The target is a NifU family protein from Chloroflexota, possibly a single domain of it, and the binder is an antibody Fv. All structures and binding outcomes here come from prediction; none is measured.

Target: MDAAIDMVLDTVRTLTRDNDGVVIEPLDFEDGVLRIKYYEGENEECPECVMPPDSFREMVERMCSVQAPHVASVVLVPAR

Starting design: VH: DVQLQESGPSLVKPSQTLSLTCSVTGDSSSSNFLSWIRKFPGNRLEYMGYVFTKYYSSYNPSLKSRISITRDTSKNQYYLDLNSVTTEDTATYYCANEDFDYWGQGTLVTVSA VL: DIVLTQSPATLSVTPGNSVSLSCRASQSVLNYLHWYQQKSHESPRLLIKAASTLESGIPSRFSGSGSGTDFTLSINSVETEDFGMYFCQQQTGDLVTFGGGTKLEIK

Numbering runs sequentially along each chain, and residues not marked heavy or light belong to the target.

The Fv sits against a largely helical surface. In CDR-H2, heavy Phe52, Tyr55 and Tyr56 surround Met51, while nearby heavy Phe33 rests on Met59 and Met63. Heavy Glu98 forms a salt bridge with Arg62, and the light chain covers Met7 and Gln67. This design is the first template, the running best from which each variant is made and against which it is judged.

## Variant 1

Light Gln91His changes a CDR-L3 residue whose backbone hydrogen-bonds to Gln67. Predicted binding is about the same, and the template stays. The histidine only grazes Val66 and Gln67, but light Thr92 gains a backbone bond to Gln67, perhaps compensating.

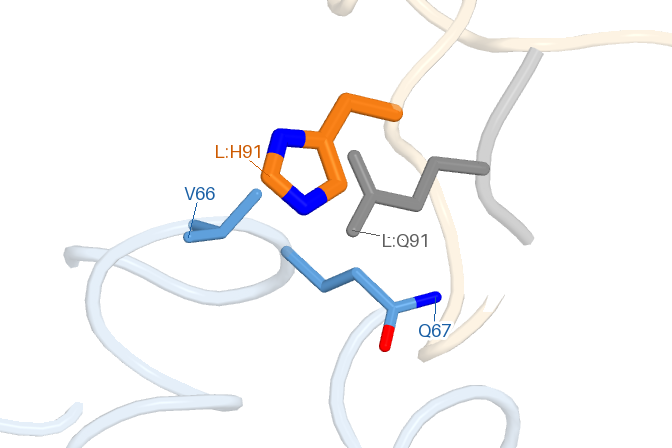
Light Gln91His near Val66 and Gln67, with the old side chain gray, the new one orange and target residues blue. Throughout, dashed lines are the polar contacts of just the one model drawn; the text counts only contacts that most of the models share.

## Variant 2

This variant combines heavy Phe52Gln + heavy Glu98Arg + light Tyr32Lys + light Asp94Ser. The old residues touch, respectively, Met51 and Met59; Arg62; Ala4, Met7 and Gln67; and Thr14. The set is predicted to weaken binding and is dropped. No reliable pose emerges. Losing aromatic surface and placing arginine opposite Arg62 could both hurt, but the effects cannot be separated.

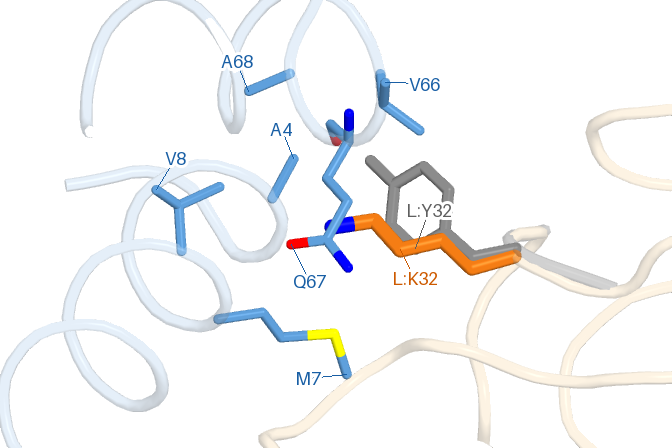
Light Tyr32Lys, laid onto the template's pose, near Ala4, Met7 and Gln67.

## Variant 3

Light Leu30Asp replaces a CDR-L1 leucine lying against Ala3 and Met7. The variant is a poorer predicted binder and is set aside. Its placement is uncertain, though a carboxylate plausibly suits this nonpolar patch badly.

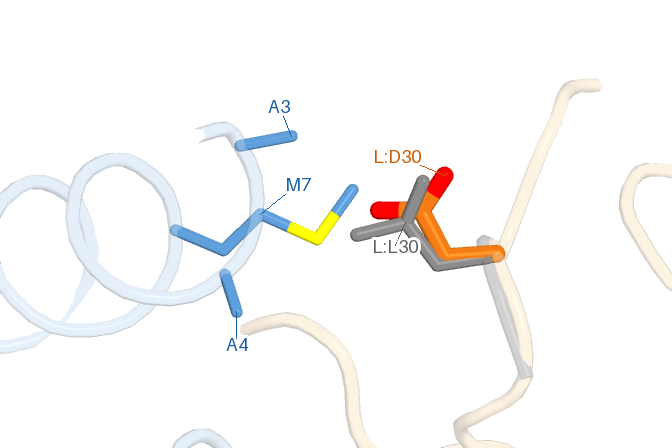
Light Leu30Asp, laid onto the template's pose, beside Ala3, Ala4 and Met7.

## Variant 4

Heavy Tyr56Phe removes the hydroxyl from a residue that hydrogen-bonds to Asp20 and nestles among Leu15, Thr16, Asn19, Met51 and Met59. The modelled interface deteriorates, so tyrosine stays. The variant has no dependable pose, but phenylalanine's inability to bond to Asp20 is the likely cause.

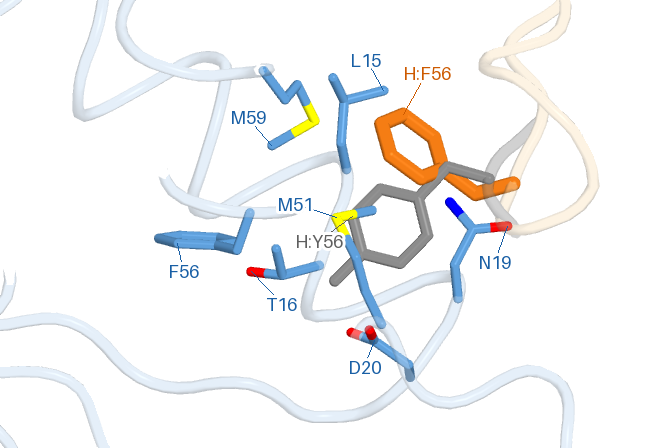
Heavy Tyr56Phe among Leu15, Asn19, Asp20, Met51 and Met59.

## Variant 5

Heavy Tyr55Met exchanges the ring lying along Cys49, Val50, Met51 and Pro52. This is predicted to weaken binding and is not kept. The model cannot place the variant with confidence; a flexible chain may cover this stretch less well than a flat ring.

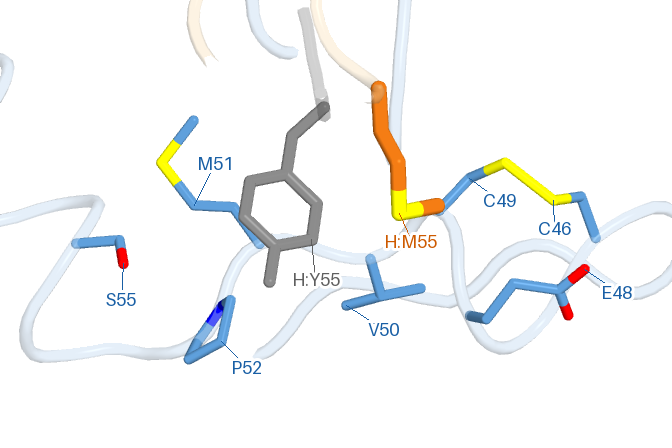
Heavy Tyr55Met, laid onto the template's pose, along Cys49 to Pro52.

## Variant 6

Heavy Phe52Arg alters the residue resting against Met51 and Met59. The result is a poorer predicted binder, and the template stands. With no trustworthy pose, one can only infer that the methionines prefer a ring to a positive charge, especially near Arg62.

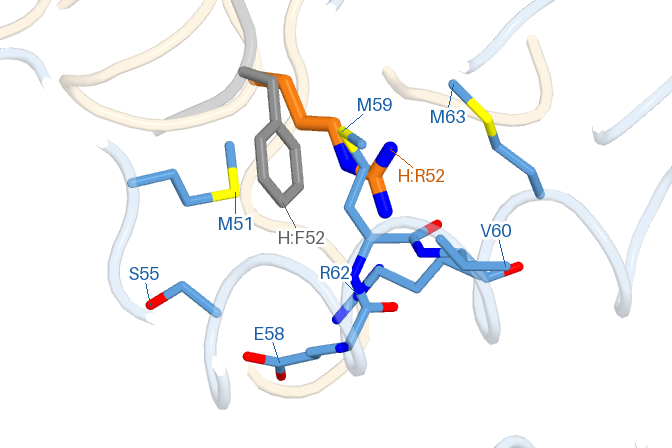
Heavy Phe52Arg, laid onto the template's pose, near Met51, Met59 and Arg62.

## Variant 7

Light Asp94Tyr swaps a CDR-L3 residue in contact with Thr14. The modelled interface improves, and this becomes the template. Tyrosine also touches Thr14, while heavy Phe33 loses Met63. The contacts do not explain the gain, though a neutral ring may be easier to bury than a charge.

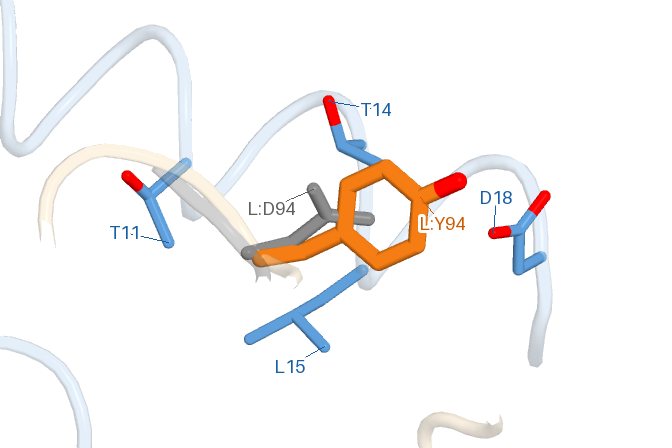
Light Asp94Tyr near Thr11, Thr14, Leu15 and Asp18.

## Variant 8

Here the substitutions are heavy Ser31Gly + heavy Tyr56Phe + heavy Ser57Pro + light Tyr94Phe. In the template, heavy Ser31 brushes Arg62, heavy Tyr56 bonds to Asp20, the heavy Ser57 backbone bonds to Asn19, and light Tyr94 meets Thr14. Predicted binding weakens sharply, and all are discarded. No credible pose results. Heavy Tyr56Phe is already unfavorable alone, and proline, lacking a backbone NH, may add to the damage.

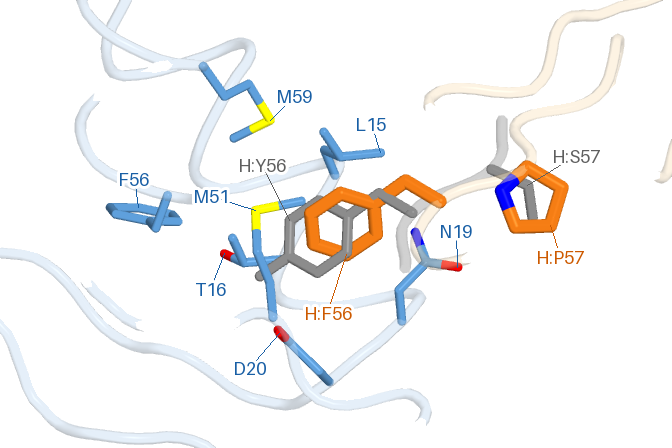
Heavy Tyr56Phe + heavy Ser57Pro near Leu15, Asn19 and Asp20.

## Variant 9

Heavy Asn32Trp enlarges a CDR-H1 residue that bonds to Glu58 in the starting design but now only skims Glu58 and Arg62. It is predicted to strengthen binding and is carried forward. Tryptophan itself hardly reaches Arg62, but heavy Phe33 regains Met63, so the benefit may be indirect.

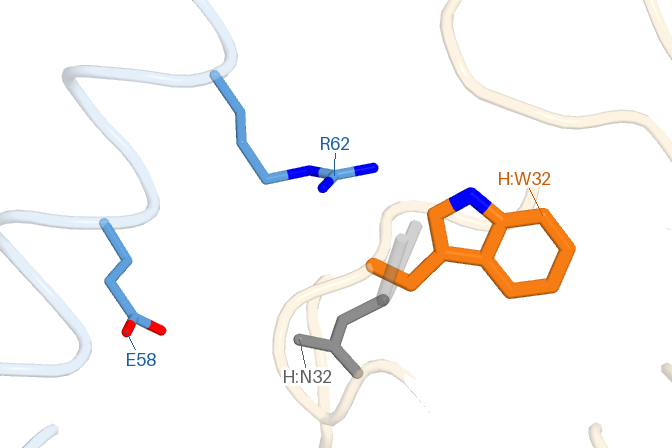
Heavy Asn32Trp beside Glu58 and Arg62.

## Variant 10

This variant carries heavy Ser31Glu + heavy Trp32Gly + heavy Phe52Tyr + light Leu95Lys. Beforehand, heavy Ser31 hydrogen-bonds to Glu58 and, through its backbone, Arg62. Heavy Trp32 grazes Arg62, heavy Phe52 contacts Met51 and Met59, and light Leu95 has no lasting partner. Together they give a better predicted binder, the new template.

Heavy Tyr52 keeps both methionines, adds Arg62 and hydrogen-bonds to the Met59 backbone. Heavy Glu31 and Gly32 only brush Arg62, light Lys95 makes no consistent contact, and light Leu30 loses Met7. The new hydroxyl is a plausible contributor, but no variant isolates it.

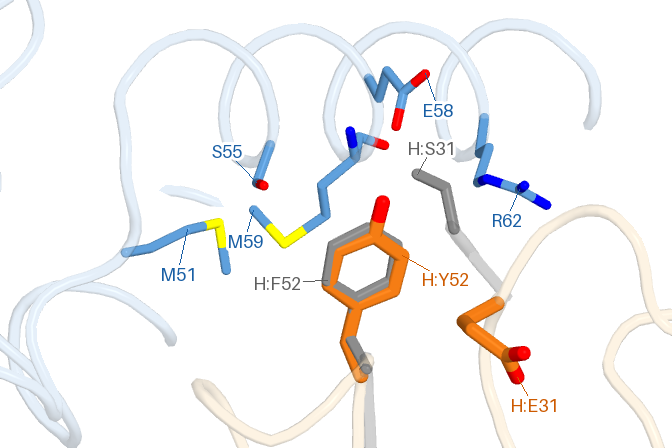
Heavy Phe52Tyr + heavy Ser31Glu near Met51, Glu58, Met59 and Arg62.

## Variant 11

Heavy Ser30Gln lengthens a residue that hydrogen-bonds to Arg62. The modelled interface is essentially unchanged in quality, so serine remains. Glutamine makes only glancing contact with Arg62, suggesting that the serine's bond contributes little.

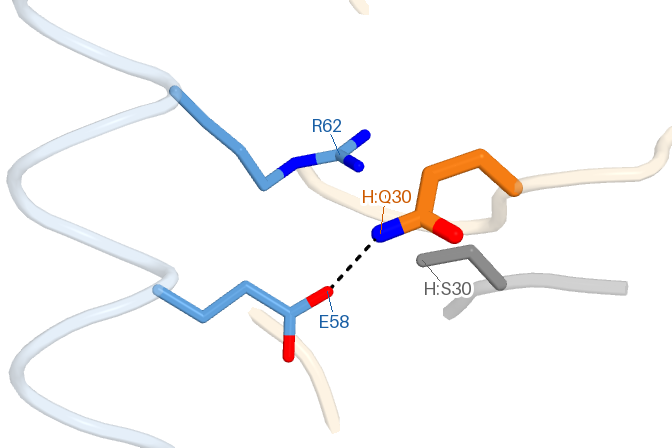
Heavy Ser30Gln near Glu58 and Arg62.

## Variant 12

Heavy Tyr56Phe returns on the current template, where the tyrosine still bonds to Asp20 and also touches the target's Phe56. The variant is a far poorer predicted binder and is rejected. The ring keeps most of its neighbors but loses the Asp20 bond and the target's Phe56, while heavy Tyr52 loses its bond to Met59. The hydroxyl probably anchors the surrounding loop.

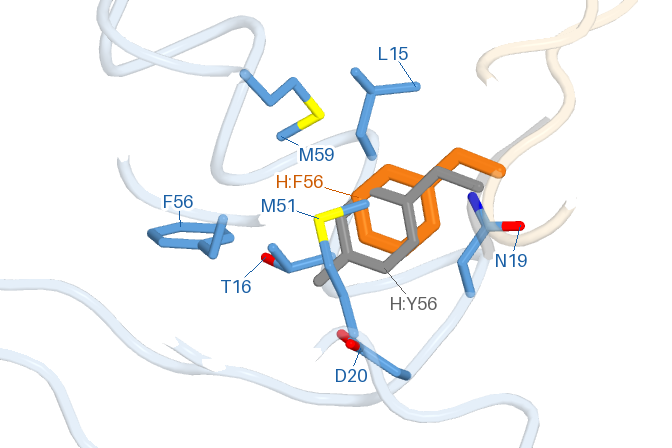
Heavy Tyr56Phe among Leu15, Asp20, Met51, Phe56 and Met59 of the target.

## Variant 13

Light Gln91His is tried again, with the glutamine now touching Val66 as well as bonding to Gln67 through its backbone. The modelled interface improves, and histidine enters the template. It keeps the backbone bond and gives up Val66, while light Tyr32 gains contact with Met7. The contrast with variant 1 suggests that the effect depends on the surrounding design.

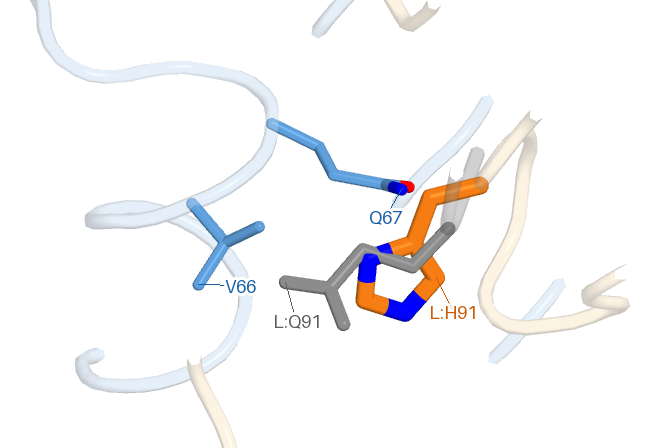
Light Gln91His beside Val66 and Gln67.

## Variant 14

Light Tyr32Ala trims a CDR-L1 residue that lies against Met7 and Gln67 and hydrogen-bonds to the Gln67 backbone. This is predicted to weaken binding and is not adopted. Alanine makes no persistent contact and is probably too short to reach the target.

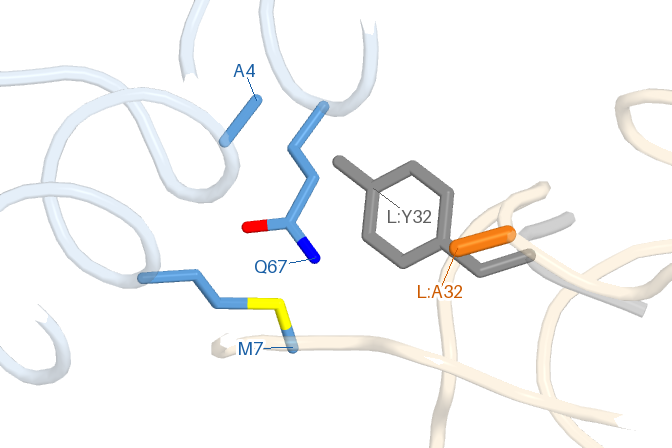
Light Tyr32Ala near Ala4, Met7 and Gln67.

## Variant 15

Light Tyr32Ile replaces the same tyrosine, with its Met7 and Gln67 contacts. The variant is a better predicted binder and becomes the template. Isoleucine sits against Gln67 without the hydrogen bond or the Met7 contact. Taken with alanine, this suggests that well-fitted nonpolar bulk matters more here than the hydroxyl.

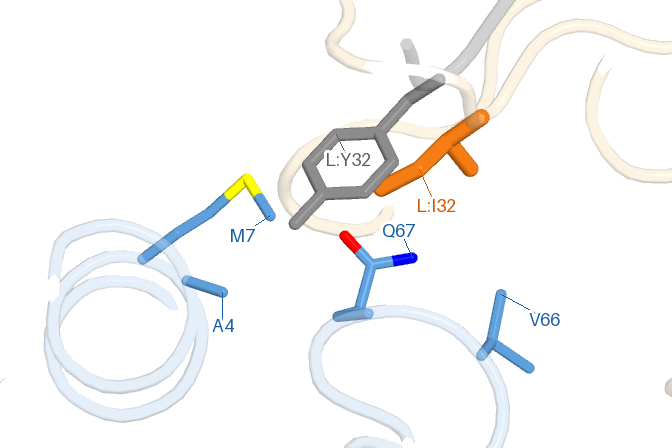
Light Tyr32Ile near Met7, Val66 and Gln67.

## What the target favors

Variant 15 is the best design overall, a far better predicted binder than the start, with a confidently modelled interface. It carries heavy Ser31Glu + Asn32Gly + Phe52Tyr and light Tyr32Ile + Gln91His + Asp94Tyr + Leu95Lys.

Final design: VH: DVQLQESGPSLVKPSQTLSLTCSVTGDSSSEGFLSWIRKFPGNRLEYMGYVYTKYYSSYNPSLKSRISITRDTSKNQYYLDLNSVTTEDTATYYCANEDFDYWGQGTLVTVSA VL: DIVLTQSPATLSVTPGNSVSLSCRASQSVLNILHWYQQKSHESPRLLIKAASTLESGIPSRFSGSGSGTDFTLSINSVETEDFGMYFCQQHTGYKVTFGGGTKLEIK

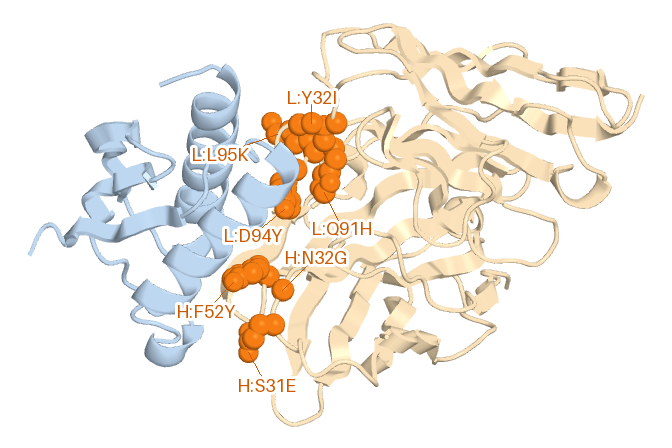
The final complex, with the target pale blue, the binder pale orange and side chains that differ from the start as orange spheres.

The predictions favor an aromatic CDR-H2 around Met51 and Met59. Heavy 56 calls for tyrosine, bonded to Asp20; heavy 55 prefers its ring to methionine; and heavy 52 suits an aromatic, with tyrosine also bonding to the Met59 backbone. Heavy Phe33 against Met59 and Met63, heavy Glu98 paired with Arg62, and the heavy Ser57 backbone bond to Asn19 support this core, though none is tested alone.

Around Gln67, the predictions favor isoleucine at light 32, histidine at light 91 in the later context, and tyrosine at light 94, which ends up against Met63 and Gln67. Heavy 30 and 32 appear more tolerant. They argue against removing the heavy Tyr56 hydroxyl, shrinking light 32 to alanine, or placing charges against nonpolar patches, as with arginine at heavy 52 or aspartate at light 30.